Q: What surface does the binder cover on this target, a cyclophilin-like domain-containing protein from Bacillota?

Target: MKYYINDTLVPVIWEDNASTRSLMEDVSEGDMVISMSRYGGNEQVGSLRKQYRSNDKQMTTHNGDIVLYNSNNLVVFYGSNSWAYTKLGKIDLPEQEVTDLLSNEDVIITIKK

Starting antibody Fv: VH: QVQLVQSGAEVKKPGASVKVSCKASGYTLDNVQISWVRQAPGQGIEWMGWIRTDIDVTNYAQKVQGRVTMTTDRSTSTAYMDLRSLRSDDTAVYYCAREKLSKKKSGSGNNGMEVWGQGTTVTVSS VL: DVVMTQSPLSLPVTLGQPASISCRSSQSLVNNEGNNFLNWFQQRPGQSPRRLIYKASNRASGVPDRFSGSGSGTDFTLKISRVEAEDVGFYYCMQNFHRQLTFGGGTKVEIK

The predicted pose of the binder on its target:
Amino acid sequence: MKYYINDTLVPVIWEDNASTRSLMEDVSEGDMVISMSRYGGNEQVGSLRKQYRSNDKQMTTHNGDIVLYNSNNLVVFYGSNSWAYTKLGKIDLPEQEVTDLLSNEDVIITIKK
Amino acid sequence: QVQLVQSGAEVKKPGASVKVSCKASGYTLDNVQISWVRQAPGQGIEWMGWIRTDIDVTNYAQKVQGRVTMTTDRSTSTAYMDLRSLRSDDTAVYYCAREKLSKKKSGSGNNGMEVWGQGTTVTVSS
Amino acid sequence: DVVMTQSPLSLPVTLGQPASISCRSSQSLVNNEGNNFLNWFQQRPGQSPRRLIYKASNRASGVPDRFSGSGSGTDFTLKISRVEAEDVGFYYCMQNFHRQLTFGGGTKVEIK
């Protein structure tokens, strides 16, 4: 799956789990476009507009972690937070680049096949 | 100046539902976070959830997840909290509170609950 | 859940004297920019809560300068430099950094 922050393609190392497989199925039928909003100076959050299978585990996030929260929210971090999430993947960029892409405005995430 | 005016007191039986309204006076509910909290008699404050009106994302307290729905009606500048399957321990004063969302490049937002409604007493008794 | 522990639970004070309320979080409340998402609210008898302090140390508009907040990470303090009669009531800390917003149990301030 290809992951865009606004118009910028970023490298993502995806997890292989039931959640990411369900996302891949949906993306194969059309691009997924998610309007995001900054929260806490630490993350971007947006609705996936449907429930996905989840397997939440306690974790501490780092810049670039992409998670499913409450089975229906896409969350991407540019800071640390400890909570139970389903990990979907991680942006494979230096932490400062992740912060520069995510911290300055509310972004649009596009996921393509 | 923004005021939040809530609907009147409610008396309900266990198993019923209640829908509390929270109307913004003088301004719209564009680009805000509306939080709902409650305070049982003689107790502290418990967060129930929030709704962000810019992208219509909700976040509910785990204790009430599955029983609560938070919505807004922008045409009437009114937020709603619908709590279902009421129990006696849902007896409380319910408050709405508003926080403006920051859209500027700098600033993280999350400045807390800036403006509060007057509260709505909900009593659940058999 | 992030547990917010306030101390003391009851604080009898003498008019004109300082007062101090402690709030401890079970998890850090600081983000990567150094902001601490800890807020203080006052609830006077029979009234709605009102915000006193946000982001640990920023005084809300219209709040007297005798109120100040300090602290970082997990340990926070609300201070009233000279207690006045209208300061009677309950004081709550609240964190809005984590996924579930949580309040402290409250501190009752009353005049001796």

A: It covers strands and loops from Ser35 to Ser47, plus nearby residues including Tyr69, Trp83 and Asp106. Numbering runs sequentially along each chain, and residues labelled heavy or light are the binder's. All structures and binding outcomes here come from computation, not measurement.

Q: The first step puts tyrosine in place of heavy Asn110, which rests against target Tyr39 and Gly40. What happens?

A: Predicted affinity is lower. Tyrosine makes no lasting target contact, perhaps because its ring is too bulky there.

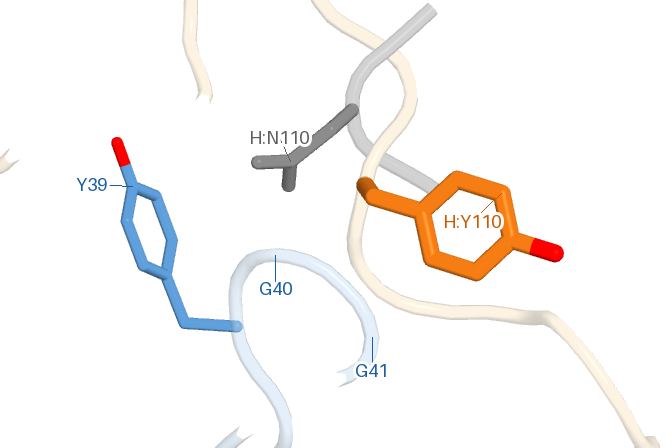
Tyrosine in place of heavy Asn110 near target Tyr39, Gly40 and Gly41, with the old side chain gray, the new orange and the target blue. Dashes in these pictures mark polar contacts in a single prediction; the discussion ignores those that don't recur across predictions.

Q: And valine in place of heavy Thr58, which grazes target Asn73?

A: The predicted effect is neutral. Valine is similar in size and grazes Asn73 too, so the hydroxyl seems dispensable.

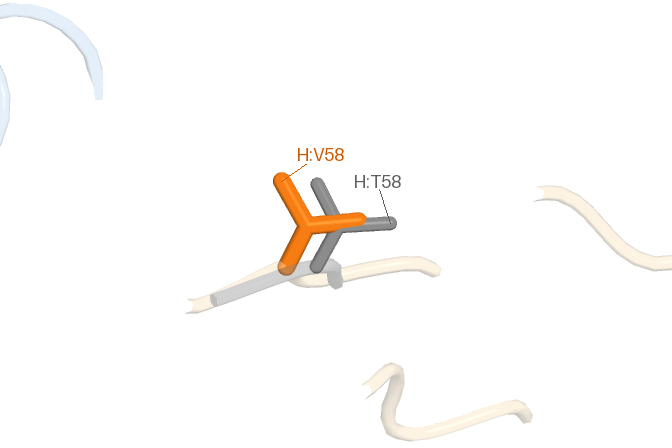
Valine in place of heavy Thr58, with no target residue close enough to draw.

Q: What about leucine in place of light Phe97, which leans on target Asn42?

A: It is expected to reduce affinity. Leucine meets Gly40 instead, and heavy Asn110 loses that glycine, despite gains elsewhere. A flat ring may fit this loop better.

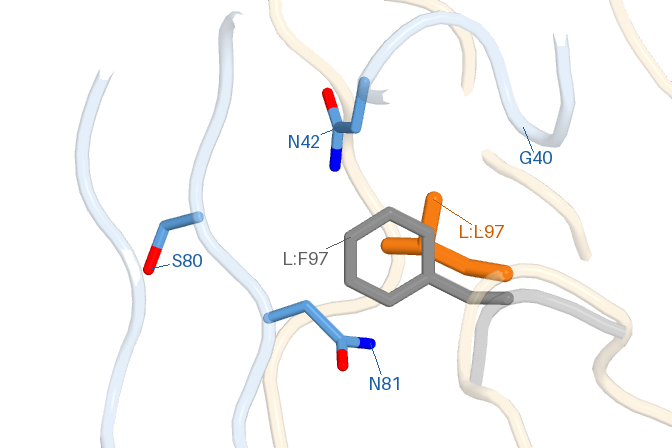
Leucine in place of light Phe97, near target Gly40, Asn42 and Asn81.

Q: Next come valine in place of heavy Arg52 and threonine in place of heavy Gly107. The arginine hydrogen-bonds to target Ser37 and the Arg38 backbone; the glycine brushes Arg38.

A: The pair is inferior by the score. Thr107 makes a backbone hydrogen bond to Arg38, but Val52 only skims Ser37, and heavy Asp54 and Lys104 lose hydrogen bonds. Disrupting this polar network is a plausible cause, though neither replacement is isolated.

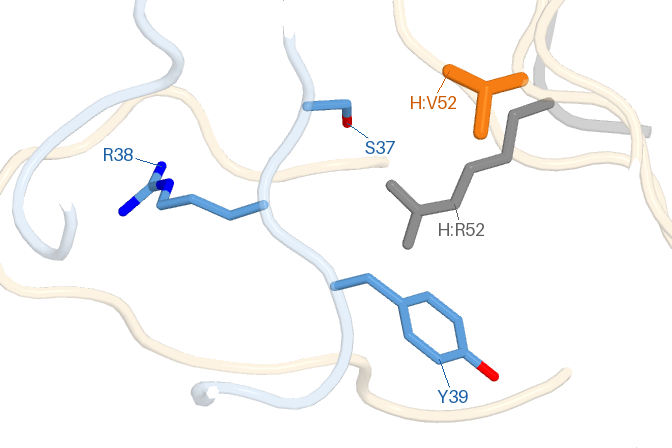
Valine in place of heavy Arg52, near target Ser37, Arg38 and Tyr39.

Q: Heavy Lys103 forms a salt bridge with target Asp106. How about tryptophan in its place, with methionine in place of light Phe97, the Asn42 contact?

A: Predicted affinity is much lower, and no reliable binding arrangement emerges. Tryptophan cannot form that bridge, but either replacement could be responsible.

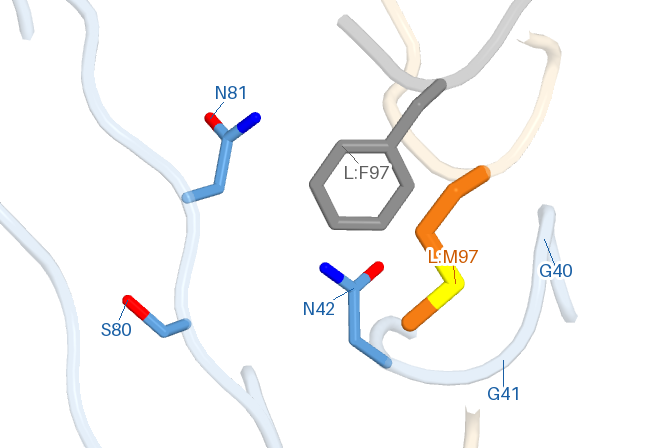
Methionine in place of light Phe97, near target Gly40, Gly41 and Asn42.

Q: Threonine in place of heavy Val57, which lies against target Gly46 and Ser47?

A: The predicted effect is negative. Threonine hydrogen-bonds to Asn73 but gives up that packing, which suggests a nonpolar side chain serves better.

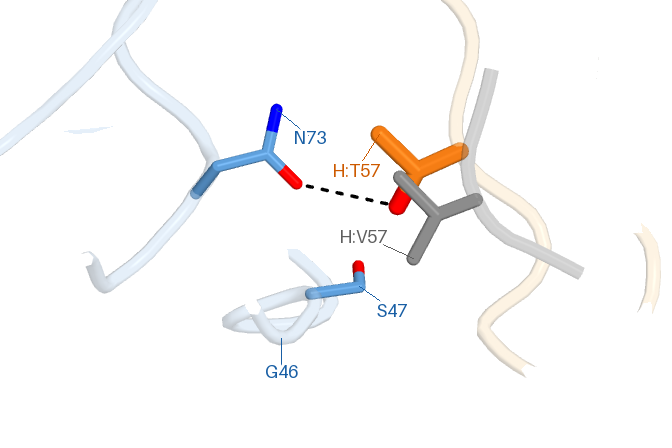
Threonine in place of heavy Val57, near target Gly46, Ser47 and Asn73.

Q: Light Asn31 hydrogen-bonds to the backbone of target Gly40 and Gly41. What of arginine in its place, plus tryptophan in place of light Phe97, beside Asn42?

A: Together they are far inferior by the score, with no dependable placement on the target. Both are larger and may crowd the glycine loop, though their effects cannot be separated.

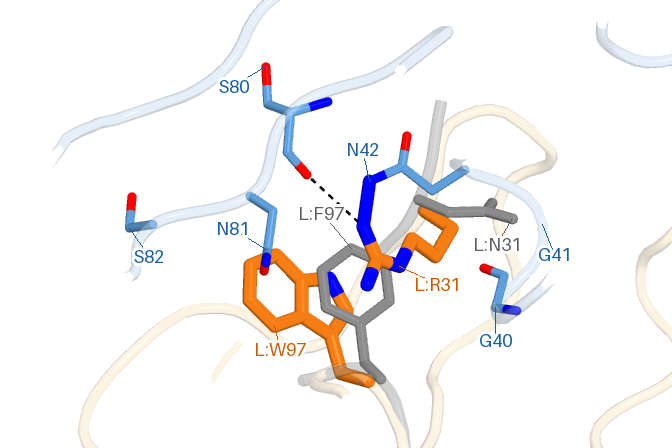
Arginine in place of light Asn31 and tryptophan in place of light Phe97, near target Gly40, Gly41 and Asn42.

Q: Suppose aspartate goes in place of heavy Lys103, the partner of target Asp106.

A: That is expected to reduce affinity. A backbone hydrogen bond to Arg38 appears, but the salt bridge is gone, and an acid probably sits poorly near Asp106.

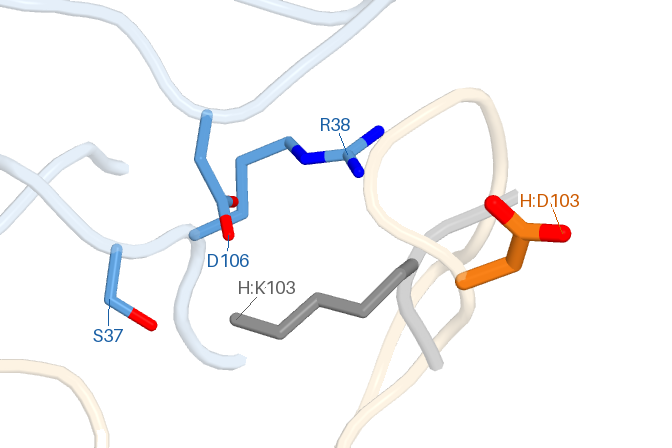
Aspartate in place of heavy Lys103, near target Ser37, Arg38 and Asp106.

Q: And glutamate in place of that bridging lysine, with leucine in place of light Phe97, next to target Asn42?

A: The predicted effect is strongly negative, and the complex is too uncertain to read. Leucine alone costs less, so the charge reversal probably adds to the damage.

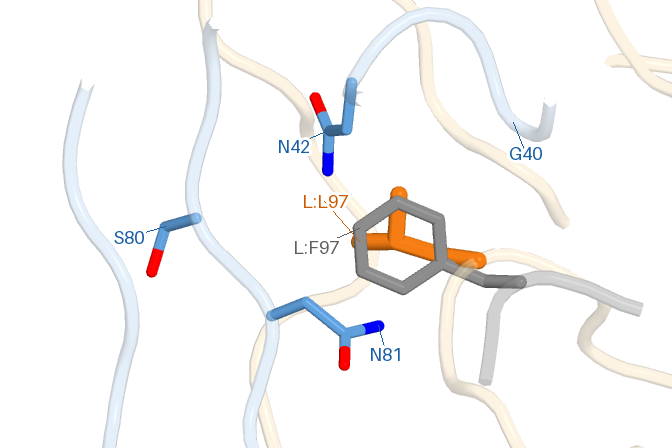
Leucine in place of light Phe97, near target Gly40, Asn42 and Ser80.

Q: Light Arg99 forms a salt bridge with target Glu43 and lies against Tyr69, Trp83 and Tyr85. What does valine in its place do?

A: Predicted affinity is far lower, with no trustworthy docking arrangement. Short, branched valine presumably cannot fill the space arginine occupies.

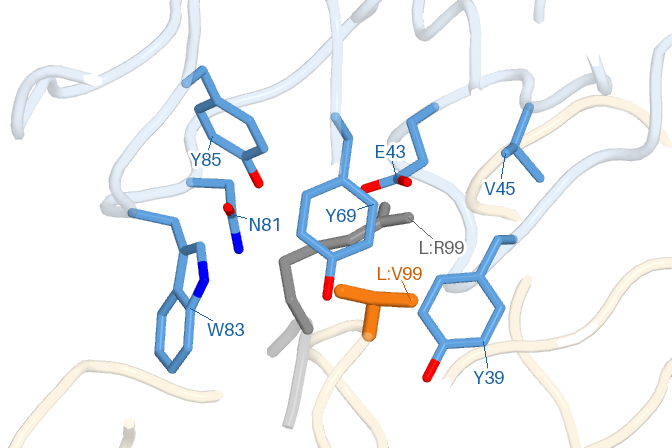
Valine in place of light Arg99, laid onto the earlier design's pose near target Glu43, Tyr69 and Trp83.

Q: And methionine in place of the same arginine, with its Glu43 bridge and aromatic neighbours?

A: It is far superior by the score and becomes the running best. Methionine nestles among target Tyr39, Glu43, Val45, Tyr69 and Val75, while contacts shift elsewhere: heavy Arg52 gains Tyr39, and light Phe97 leaves Asn42. Taken with valine, this suggests a largely hydrophobic pocket that needs length and flexibility more than charge.

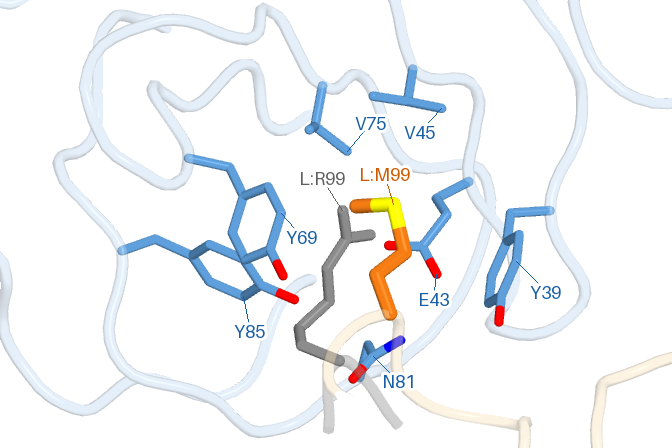
Methionine in place of light Arg99, near target Tyr39, Glu43, Val45, Tyr69 and Val75.

Q: Keeping Met99, what about leucine in place of light Asn96, which has a backbone hydrogen bond to target Tyr39?

A: The predicted effect is strongly negative. Leucine holds no consistent target contact, and heavy Arg52 loses Tyr39. Asparagine may help shape the loop carrying Met99.

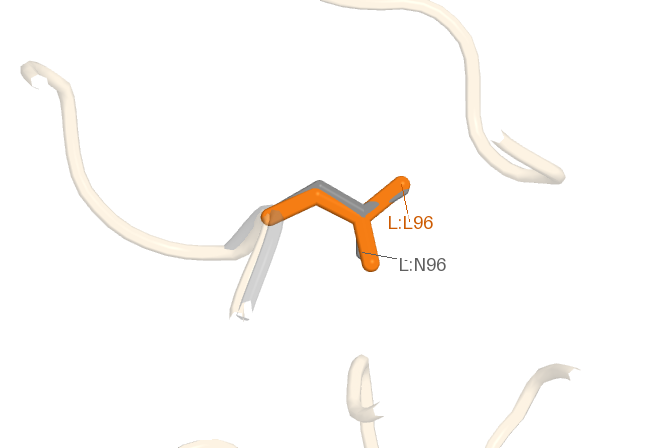
Leucine in place of light Asn96, with the old binder laid onto the new pose and no target residue close enough to draw.

Q: Now valine in place of heavy Ile55, which covers target Ser35, Met36 and Ser37, and glutamate in place of light Leu101, which just reaches Tyr39?

A: The pair is expected to enhance affinity, and both join Met99 in the running best. Valine keeps those contacts, while glutamate lies against Tyr39 and hydrogen-bonds to it. That bond could explain the gain, but neither replacement is tested alone.

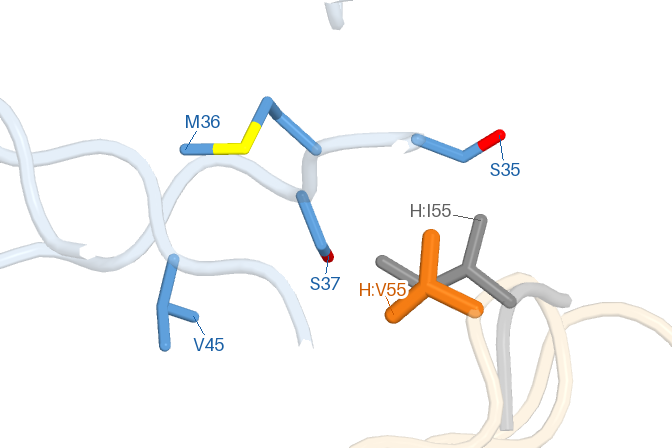
Valine in place of heavy Ile55, near target Ser35, Met36, Ser37 and Val45.

Q: Lysine in place of heavy Ser106, which has no regular target contact?

A: Predicted affinity is about the same, so the running best stands. Lysine only brushes target Arg38, Ser103 and Asn104.

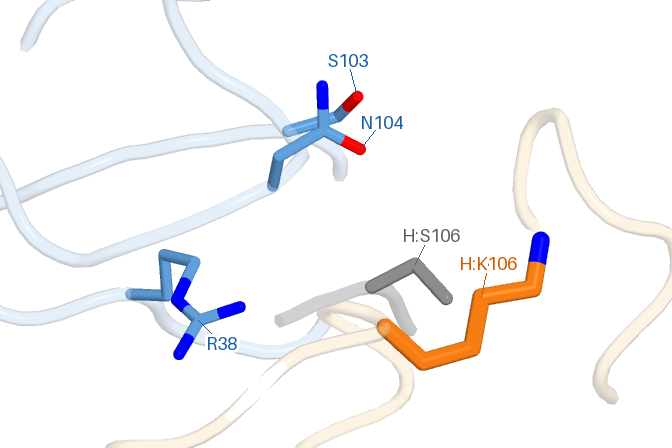
Lysine in place of heavy Ser106, near target Arg38, Ser103 and Asn104.

Q: And glutamate in place of that unengaged serine?

A: It is level by the score. Glutamate finds no stable partner, though contacts shuffle elsewhere. Tolerating either charge suggests an exposed position.

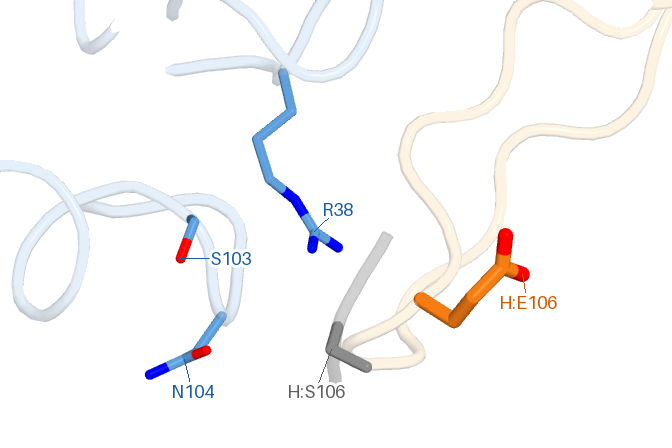
Glutamate in place of heavy Ser106, near target Arg38, Ser103 and Asn104.

Q: How does phenylalanine fare in place of heavy Asp56, which skims target Ser47?

A: The predicted effect is negligible, and it is not kept. The ring also only skims Ser47, apparently finding nowhere to bury itself.

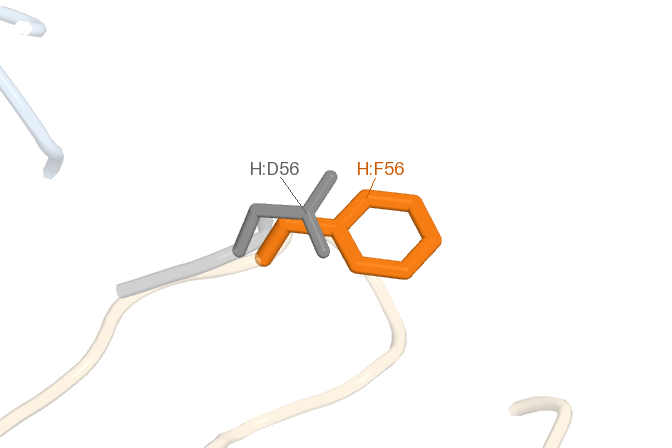
Phenylalanine in place of heavy Asp56, with no target residue close enough to draw.

Q: What about serine in place of both heavy Asp56, near target Ser47, and heavy Lys105, lightly touching Arg38, Ser103 and Asn104?

A: Predicted affinity is lower. Ser56 falls out of contact, Ser105 makes a backbone hydrogen bond to Arg38, and light Asn32 loses Asn42. These mixed changes do not clearly explain the drop or single out either replacement.

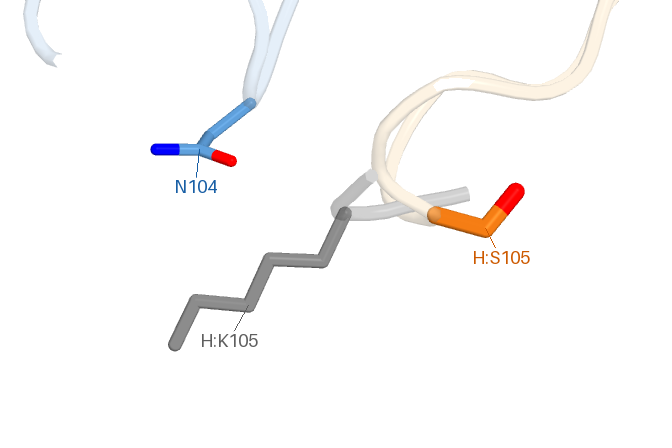
Serine in place of heavy Lys105, near target Asn104.

Q: Which design is best overall?

A: The one carrying light Met99, light Glu101 and heavy Val55. Its predicted affinity is much higher than the start's, and its interface is modelled with confidence.

Final design: VH: QVQLVQSGAEVKKPGASVKVSCKASGYTLDNVQISWVRQAPGQGIEWMGWIRTDVDVTNYAQKVQGRVTMTTDRSTSTAYMDLRSLRSDDTAVYYCAREKLSKKKSGSGNNGMEVWGQGTTVTVSS VL: DVVMTQSPLSLPVTLGQPASISCRSSQSLVNNEGNNFLNWFQQRPGQSPRRLIYKASNRASGVPDRFSGSGSGTDFTLKISRVEAEDVGFYYCMQNFHMQETFGGGTKVEIK

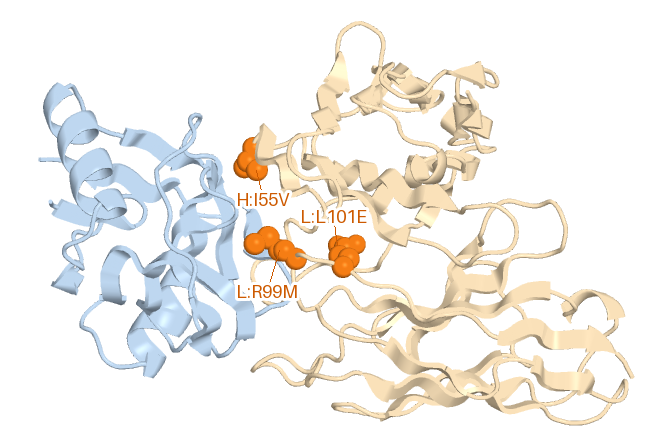
The whole final complex, with the target pale blue, the binder pale orange and side chains that differ from the start as orange spheres.

Q: So what does this target want from a binder?

A: The predictions favor a long, flexible, nonpolar side chain at light position 99, reaching among target Tyr39, Val45 and Tyr69. Tyr39 is the hub, meeting heavy Trp50, Arg52 and Asn110 as well as light Asn96 and Glu101, the last a hydrogen-bond acceptor.

They also favor a positive charge at heavy 103 facing target Asp106, hydrogen-bonding arginine at heavy 52 beside Ser37 and Arg38, compact nonpolar residues at heavy 55 and 57, and phenylalanine at light 97 against the glycine loop. Heavy 56, 58 and 106 tolerate the single replacements tried, without gain.

They argue against valine at light 99, leucine at light 96 or 97, an acid at heavy 103, threonine at heavy 57, and added bulk around target Gly40 and Gly41.